The target is a Nudix hydrolase domain-containing protein.

Target sequence: MAERQGRGPRRGGPGTEPAEVRQAARVVLLDPDDRILLLHGFEPDNPADTWWFTPGGGLEGGETHEEAARRELAEETGITDAVLGPVLWKRRCAFPFDGRRWEQDEWYYLGRTDRTDTHLAGHTDLERRSVSGLRWWTSEELSASHETVYPTRLAELLRTLLDEGPPNAPVRLETERV

Starting minibinder sequence: SFSSKFDPLDLAFFSFMKKMRKLAKSGSKDSEEEFERLQKEFQKEFKKLFKEEKEEEKKKKKQ

Backbone model:
């Protein structure tokens, strides 16, 4: 039994079943030039307030995390030819919620694809990038950017991945506290 | 038109996280009341979306 007080995926809150923990899978998708694909989100009530994040989402119907990663990638980006590698990082989000805890476990897969030129550029189509909500970023662009990106410290994480390769075991990312 | 096919729970969660972070950066004026308001709003939306996700999951199992 782990030393943790059983706060993991075992239980979500008082008198509730363990199914209160939401499982999710995401993809750190790299092109041949080691650019990472990020999705563009915005606040519904303030569209100028935006952020970027990795493709992915919650598991459905008994999927494995890998199956969910592939499905979400296809749904969100149209990319179906990615080769998924190891799980790079895991992040657990937990916060108090009306007398109980809500928890979400996220697994981040390495993914590689041959270039998908239709997503980046068509020849001069900046409007397509904005409409699609997709962008390929270099690690240098991430490091220099002041935009909000999830997971936090993605630029540092990506640089480590590119310099050192995948870790021998998934790295646990710090829980985000807001 | 649907410009993105994002998971609704992810969108709600990212929106909540960003609002909470922005409020924390604004200082400690009367932010406790605003934190509580944001948390209640998020809890209501999250419960609704989570219930919808579970209902949809049940429909897929029955098909």
């Amino acid at each position: 039994m782990a030393e943790r007080q059983g706060r993991g995926p075992r239980r979500g809150g008082p008198g509730t079943e363990p199914a209160e923990v939401r499982q999710a899978a995401r993809v750190v998708l790299l092109d041949p030039d080691d650019r990472i694909l990020l999705l563009h989100g915005f606040e519904p009530d303030n569209p100028a307030d935006t952020w970027w994040f990795t493709p992915g989402g919650g598991l459905e119907g008994g999927e494995t995390h890998e199956e969910a990663a592939r499905r979400e990638l296809a749904e969100e980006t149209g990319i179906t030819d990615a080769v998924l590698g190891p799980v790079l990082w895991k992040r657990r989000c937990a916060f108090p919620f009306d007398g109980r805890r809500w928890e979400q476990d996220e697994w981040y897969y390495l993914g590689r694809t041959d270039r998908t030129d239709t997503h980046l550029a068509g020849h001069t189509d900046l409007e397509r990038r904005s409409v699609s909500g997709l962008r390929w970023w270099t690690s240098e662009e991430l490091s220099a950017s002041h935009e909000t990106v999830y997971p936090t410290r993605l630029a540092e994480l990506l640089r480590t991945l590119l310099d050192e390769g995948p870790p021998n075991a998934p790295v646990r990312l710090e829980t985000e506290r807001v | 038109s649907f410009s993105s096919k994002f998971d609704p729970l992810d969108l709600a969660f990212f929106s909540f996280m960003k609002k909470m972070r922005k409020l924390a950066k604004s200082g400690s004026k009367d932010s406790e009341e605003e934190f509580e308001r944001l948390q209640k709003e998020f809890q209501k939306e999250f419960k609704k979306l989570f219930k919808e996700e579970k209902e949809e999951e049940k429909k897929k199992k029955k098909q």

All structures and outcomes here come from computational prediction, and none was confirmed by experiment.

The first variant combined K5N, F14A and K18R. In the binder's first helix, Phe14 lay against the target's Arg26, Trp51, Phe53 and Tyr150, while Lys18 paired with target Asp49 and ran along Thr50 and Trp51. Lys5, in the binder's opening loop, grazed target Glu75 and Glu76. The combination was predicted to be harmful. The binder could not be placed reliably, perhaps because alanine left an aromatic patch unfilled.

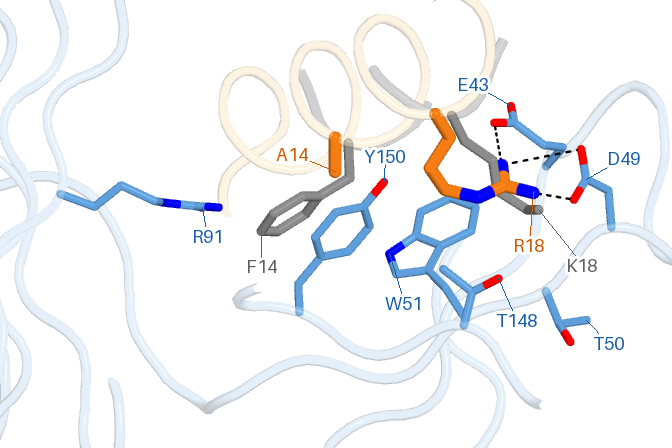
K18R and F14A near target Asp49, Trp51 and Tyr150, with old side chains gray, new ones orange and target residues blue. Dashes in these pictures mark polar contacts in a single prediction; only those that persist from model to model count as bonds in the text.

Next came F6Y, D7Y and S15I. In the binder's loop, Phe6 rested on target Leu39 and Phe53, and Asp7 engaged target Arg22 and the Gly58 backbone. First-helix Ser15 hydrogen-bonded to target Glu43 and touched Trp51. The modelled interface deteriorated, leaving no dependable pose. Exchanging small polar partners for bulkier groups may have contributed.

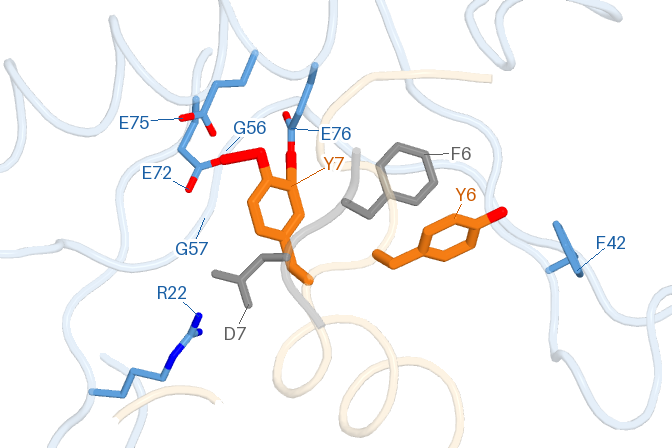
D7Y and F6Y beside target Arg22, Gly57 and Glu76.

S3I, R21N and F46Y altered binder Ser3, which had no lasting contact, Arg21, which skimmed target Thr148, Tyr150 and Thr152, and second-helix Phe46, which met target Trp102. These replacements were predicted to destabilize the complex. The resulting placement was too uncertain to reveal why.

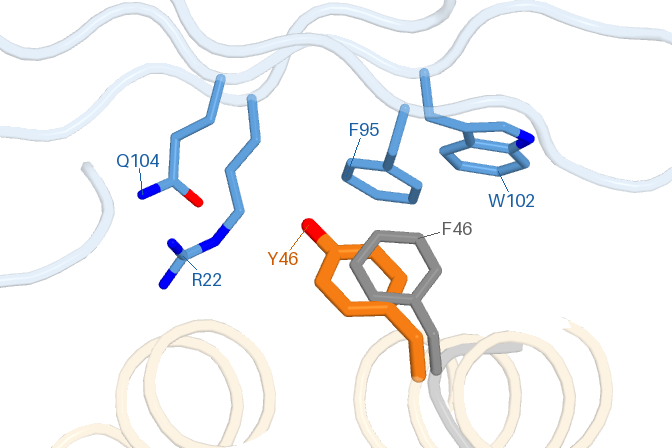
F46Y with target Phe95, Trp102 and Gln104.

K19H, R21L and K47I replaced binder Arg21 along with Lys19, which formed a salt bridge with target Glu43, and Lys47, which leaned on target Phe97. The modelled interface deteriorated, and no clear binding mode emerged. Each replacement removed positive charge, a plausible cost near the target's acidic residues.

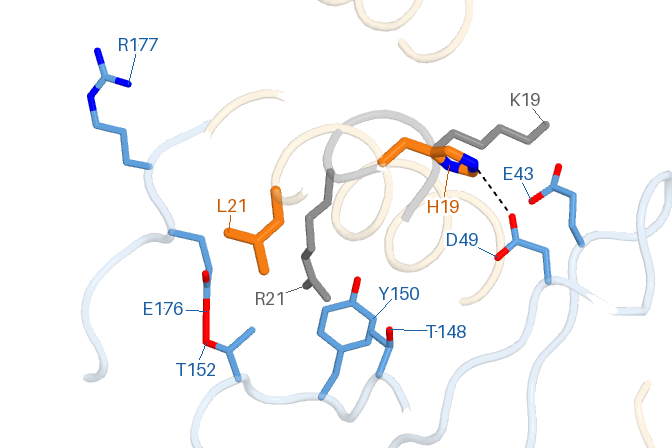
R21L and K19H near target Glu43, Thr148 and Tyr150.

Another variant joined R21K to F42Y and E53W. In the binder's second helix, Phe42 touched target Phe95 and Glu53 paired with target Arg22. The set was predicted to be harmful. Tryptophan could not preserve that salt bridge, though without a trustworthy pose this explanation remained tentative.

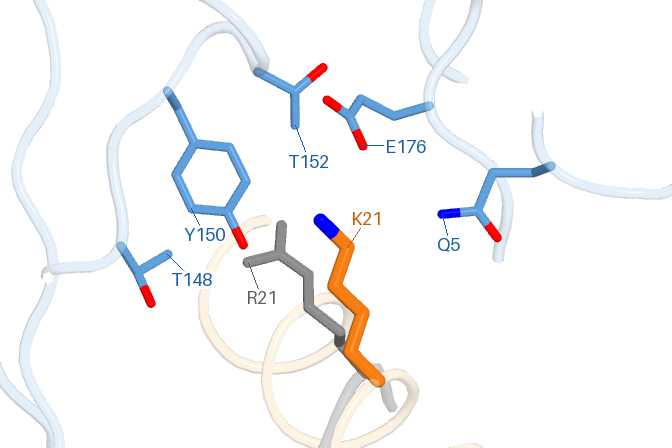
R21K beside target Thr148, Tyr150 and Thr152.

K5G, F14Q and S15A changed the binder's peripheral Lys5, its Phe14 on the aromatic patch, and its Ser15, partner to target Glu43. Together they were predicted to destabilize the complex, and the binder's position became uncertain. Glutamine may have been too polar for the patch, and alanine lacked serine's hydrogen-bonding hydroxyl.

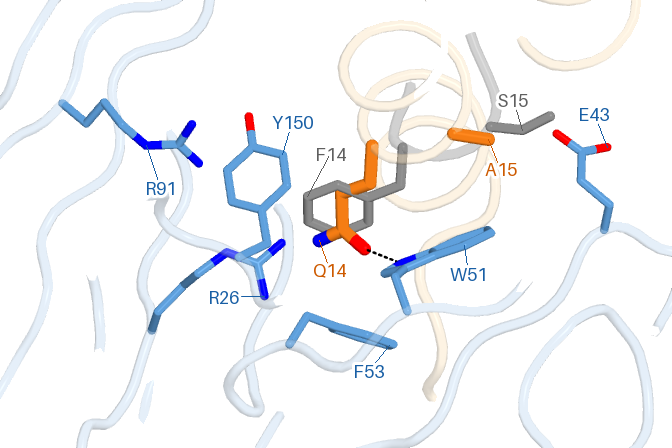
F14Q and S15A with target Glu43, Trp51 and Phe53.

K5G was then paired with R21Q, changing only binder residues that brushed the target. This was predicted to be harmless but offered no gain, so the starting sequence remained the working design. Gly5 grazed target Glu76, and Gln21 hydrogen-bonded to target Tyr150. The tolerance of K5G suggested that F14Q, S15A or both had caused the preceding loss.

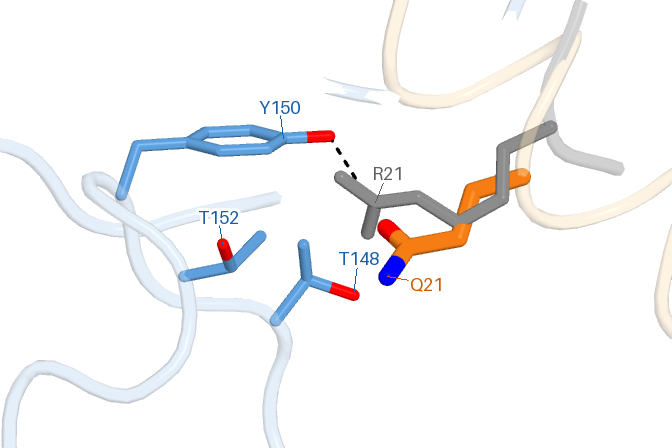
R21Q near target Thr148, Tyr150 and Thr152.

F13M and K60H replaced binder Phe13, seated on target Cys93 and Phe95, and binder Lys60, paired with target Glu60. The modelled interface was essentially unchanged, and the pair was not kept. Met13 retained the ring's partners, while His60 lost touch with the target. Apparently neither the ring nor that salt bridge was essential.

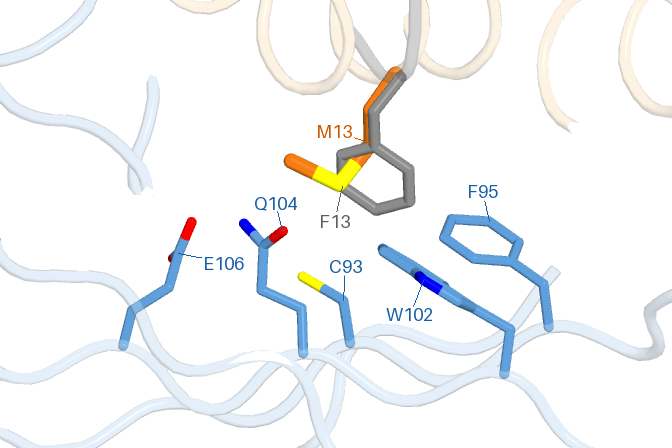
F13M beside target Cys93 and Phe95.

F14M revisited the aromatic patch around target Trp51, accompanied by F50L at a second-helix position that scarcely reached target Glu20. The modelled interface improved, and both replacements entered the working design. Met14 lay against target Trp51, Phe53 and Tyr150, with a backbone hydrogen bond to Tyr150. Leu50 reached target Phe97 and Trp102, and binder Lys5 settled against target Glu75. Methionine may have fitted more flexibly while keeping the hydrophobic bulk that alanine and glutamine lacked, but leucine's new packing could equally explain the gain.

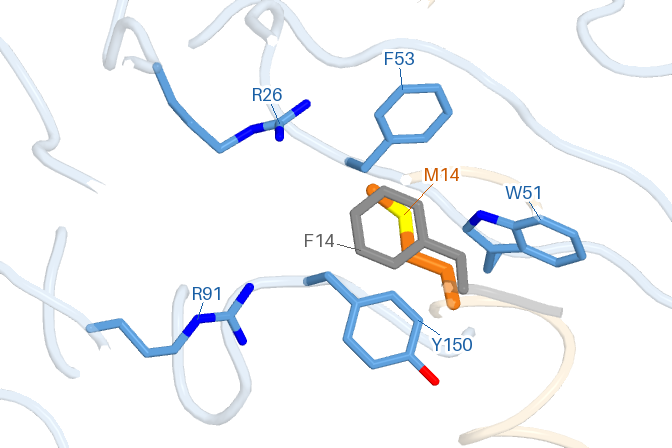
F14M among target Trp51, Phe53 and Tyr150.

F6H, K19Y and Q43Y followed. Binder Phe6 now sat in a pocket including target Leu39, Glu76 and Val131, Lys19 still paired with target Glu43, and binder Gln43 touched target Phe97 and hydrogen-bonded to the Pro96 backbone. This variant was predicted to be very harmful and had no reliable pose. A more polar ring in the pocket and the loss of lysine's charge were both plausible causes.

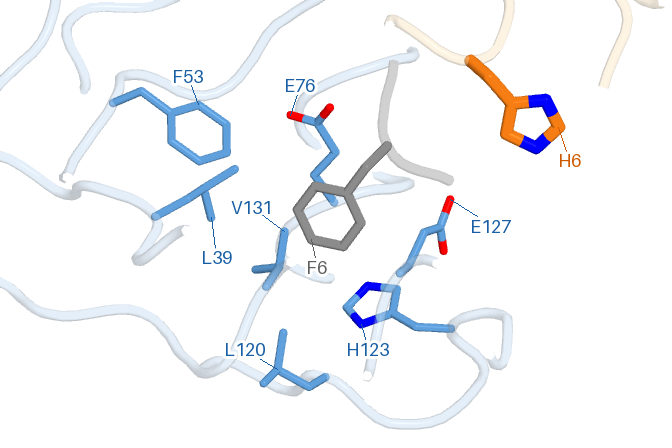
F6H, overlaid on the earlier design's pose, with target Leu39, Glu76 and Val131.

K18R and Q43K changed that same glutamine and binder Lys18, which paired with target Asp49, touched Trp51 and Thr148, and made a backbone hydrogen bond to Tyr150. The modelled interface deteriorated. Arg18 bridged to both target Glu43 and Asp49, but the hydrogen bonds from binder positions 14 and 18 to Tyr150 disappeared, as did that from position 43 to Pro96. Extra charge pairing apparently could not compensate for the disturbed fit.

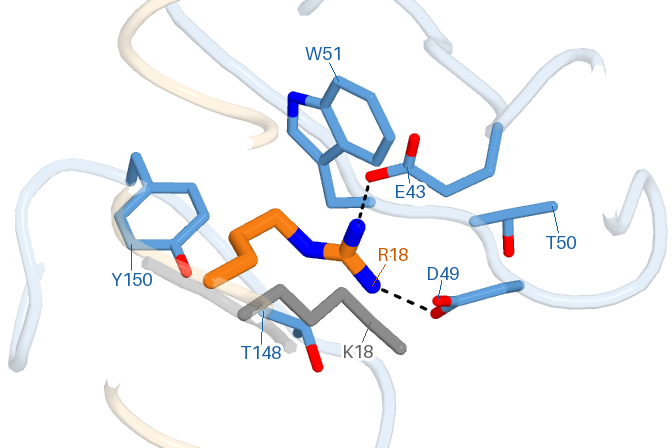
K18R near target Glu43, Asp49 and Tyr150.

D7P, L11F and E32M affected binder Asp7, held by target Arg22 and Gly58, binder Leu11, against target Phe53 and Val131, and binder Glu32, which had no persistent partner. They were predicted to destabilize the complex severely. No convincing pose remained, but proline necessarily removed the carboxylate, and phenylalanine may have crowded position 11.

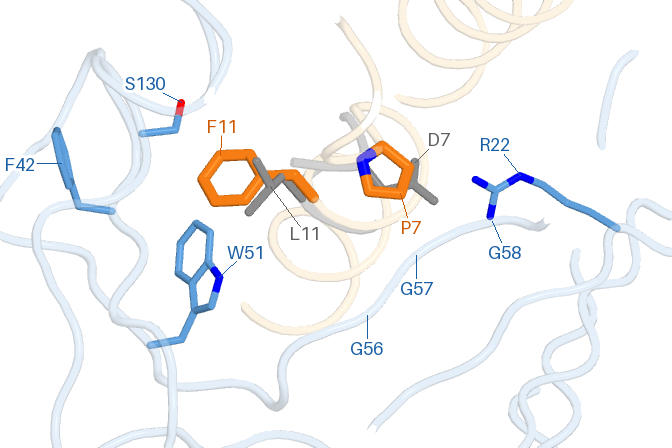
L11F and D7P with target Arg22, Trp51 and Gly58.

The next variant carried D10S, F13M and F46M. Binder Asp10 formed salt bridges with target Arg22 and Arg26 and a hydrogen bond with Gln104, close to Glu106. The binder's Phe13 touched target Cys93, Phe95 and Val178, and its Phe46 met target Phe95, Phe97 and Trp102. The modelled interface improved greatly, and this became the working design. Ser10 hydrogen-bonded to target Arg26 and Gln104, Met13 lay on target Phe95 and Gln104, and Met46 on target Phe97. Serine may have relieved repulsion from Glu106 while preserving polar contacts, although its contribution could not be separated from those of the methionines.

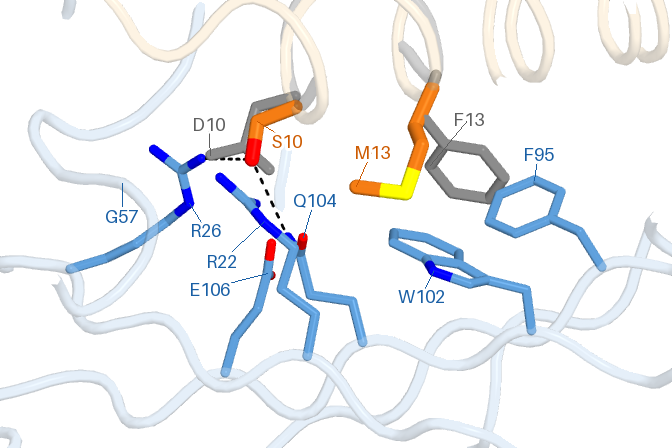
D10S and F13M beside target Arg26, Phe95, Gln104 and Glu106.

F6Q, M13S and K18G replaced the binder's Phe6 in its pocket, Met13 on target Phe95 and Gln104, and Lys18 alongside target Asp49 and Trp51. The effect was predicted to be strongly harmful. Gln6 retained only target Glu76, Ser13 only target Phe95, and Gly18 only its backbone hydrogen bond. Binder Lys22 took over the Asp49 salt bridge, pointing to lost nonpolar packing as the likelier cost.

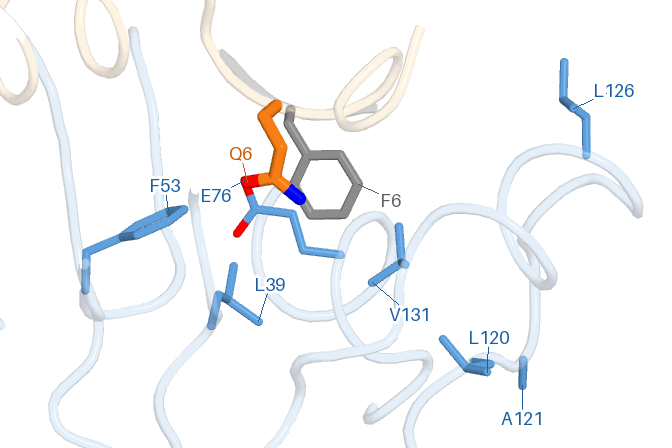
F6Q with target Leu39, Glu76 and Val131.

With D7Q and M13I, the binder exchanged the aspartate paired with target Arg22 and the methionine on target Phe95 and Gln104. The modelled interface deteriorated sharply. Gln7 hydrogen-bonded to target Arg22 and Glu72 but lost the salt bridge and the Gly58 backbone bond. Ile13 kept Phe95, while both it and binder Ser10 lost Gln104. The missing charge may have mattered, as may isoleucine's branched shape.

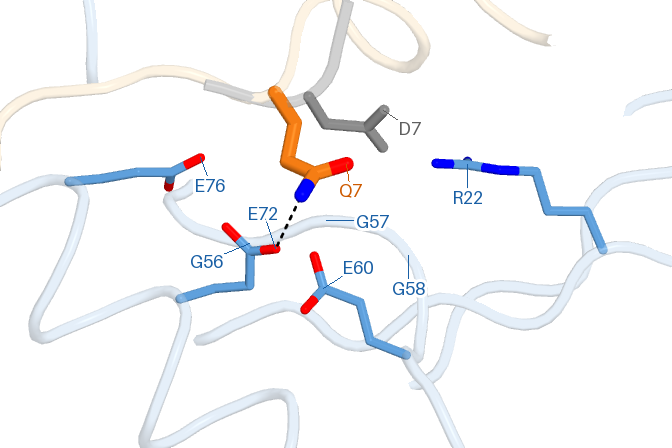
D7Q near target Arg22, Gly58 and Glu72.

F6L, Q43S and K60V altered the binder's pocket phenylalanine, its glutamine beside target Pro96 and Phe97, and its lysine paired with target Glu60. They were predicted to destabilize the complex markedly. Leu6 touched target Glu76 but no longer reached Leu39, Leu126 or Val131. Ser43 hydrogen-bonded to the target's Asp98 backbone instead, and Val60 had no lasting partner. Since losing the Lys60 bridge had been tolerated earlier, an underfilled pocket seemed a better explanation.

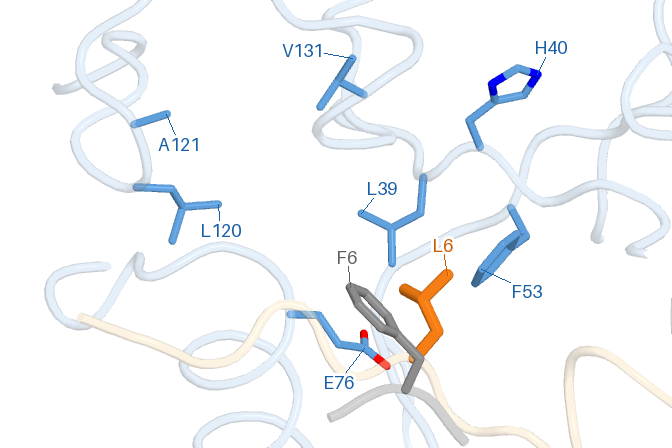
F6L among target Leu39, Glu76 and Val131.

S3Y, K18V and K47M changed the binder's unengaged Ser3, its Lys18 beside target Asp49 and Trp51, and its Lys47 on target Phe97. This combination was predicted to be harmful. Tyr3 found no partner and Met47 kept Phe97, whereas Val18 retained only Trp51, and binder Met14 lost its hydrogen bond to target Tyr150. Shortening and neutralizing position 18 was the likeliest cause.

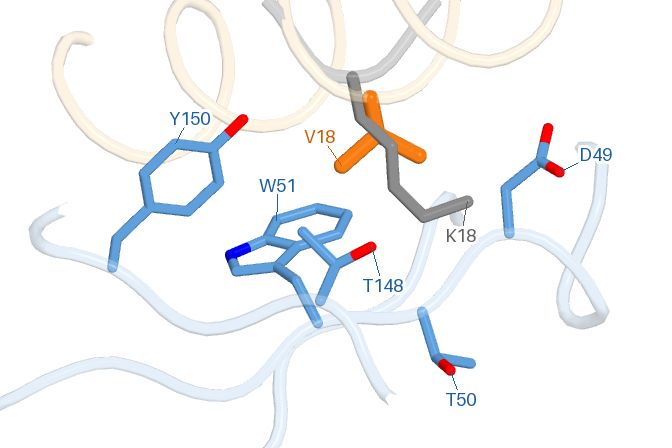
K18V beside target Asp49, Trp51 and Tyr150.

S4N, L9I and E57L replaced binder Leu9, which lay on target Arg22, and the binder's Ser4 and Glu57, neither of which contacted the target consistently. The variant was predicted to be helpful and became the working design. Asn4 hydrogen-bonded to the target backbone at Glu76, His119 and Ala121 and touched Leu120. Ile9 kept Arg22 and added target Trp102, while Leu57 rested against target Glu60. Asparagine's amide may have fastened the binder's loop, though the added packing could also have contributed.

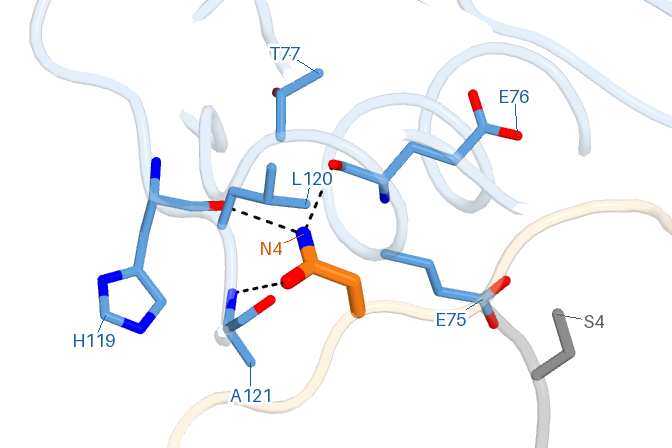
S4N, with the old binder overlaid on the new pose, near target Glu76, His119 and Ala121.

This design was the best overall, carrying S4N, L9I, D10S, F13M, F14M, F46M, F50L and E57L, and its modelled interface was confidently placed and greatly improved over the start.

Final sequence: SFSNKFDPISLAMMSFMKKMRKLAKSGSKDSEEEFERLQKEFQKEMKKLLKEEKEELKKKKKQ

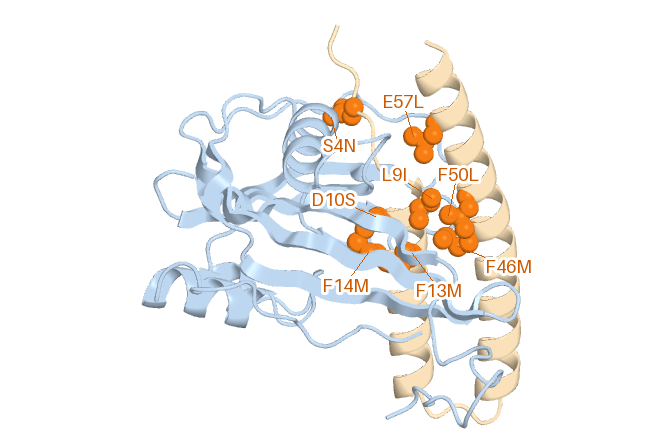
The final complex, with the target pale blue, the binder pale orange and side chains that differ from the start as orange spheres.

Against this target, the predictions favored a binder loop with phenylalanine at position 6 for the pocket at target Leu39 and Val131, aspartate at 7 for target Arg22 and the Gly58 backbone, and asparagine at 4 for exposed target backbone. Along the first helix they favored a small, neutral hydrogen-bonding residue at 10 near target Arg26 and Glu106, methionine at 14 on target Trp51, Phe53 and Tyr150, and lysine at 18, whose long chain packed while its charge met target Asp49. Binder Ser15 and Lys19 remained as partners for target Glu43. The target's Phe95, Phe97 and Trp102 surface was best served by nonaromatic hydrophobic side chains at binder positions 9, 13, 46 and 50.

Because replacements always came in groups, these preferences remain inferences. The predictions disfavored variants with smaller or more polar residues at binder position 6, no carboxylate at 7, alanine or glutamine at 14, or any tested substitute for Lys18, even arginine. Overall, they favored close nonpolar fit and backbone hydrogen bonds over simply adding salt bridges.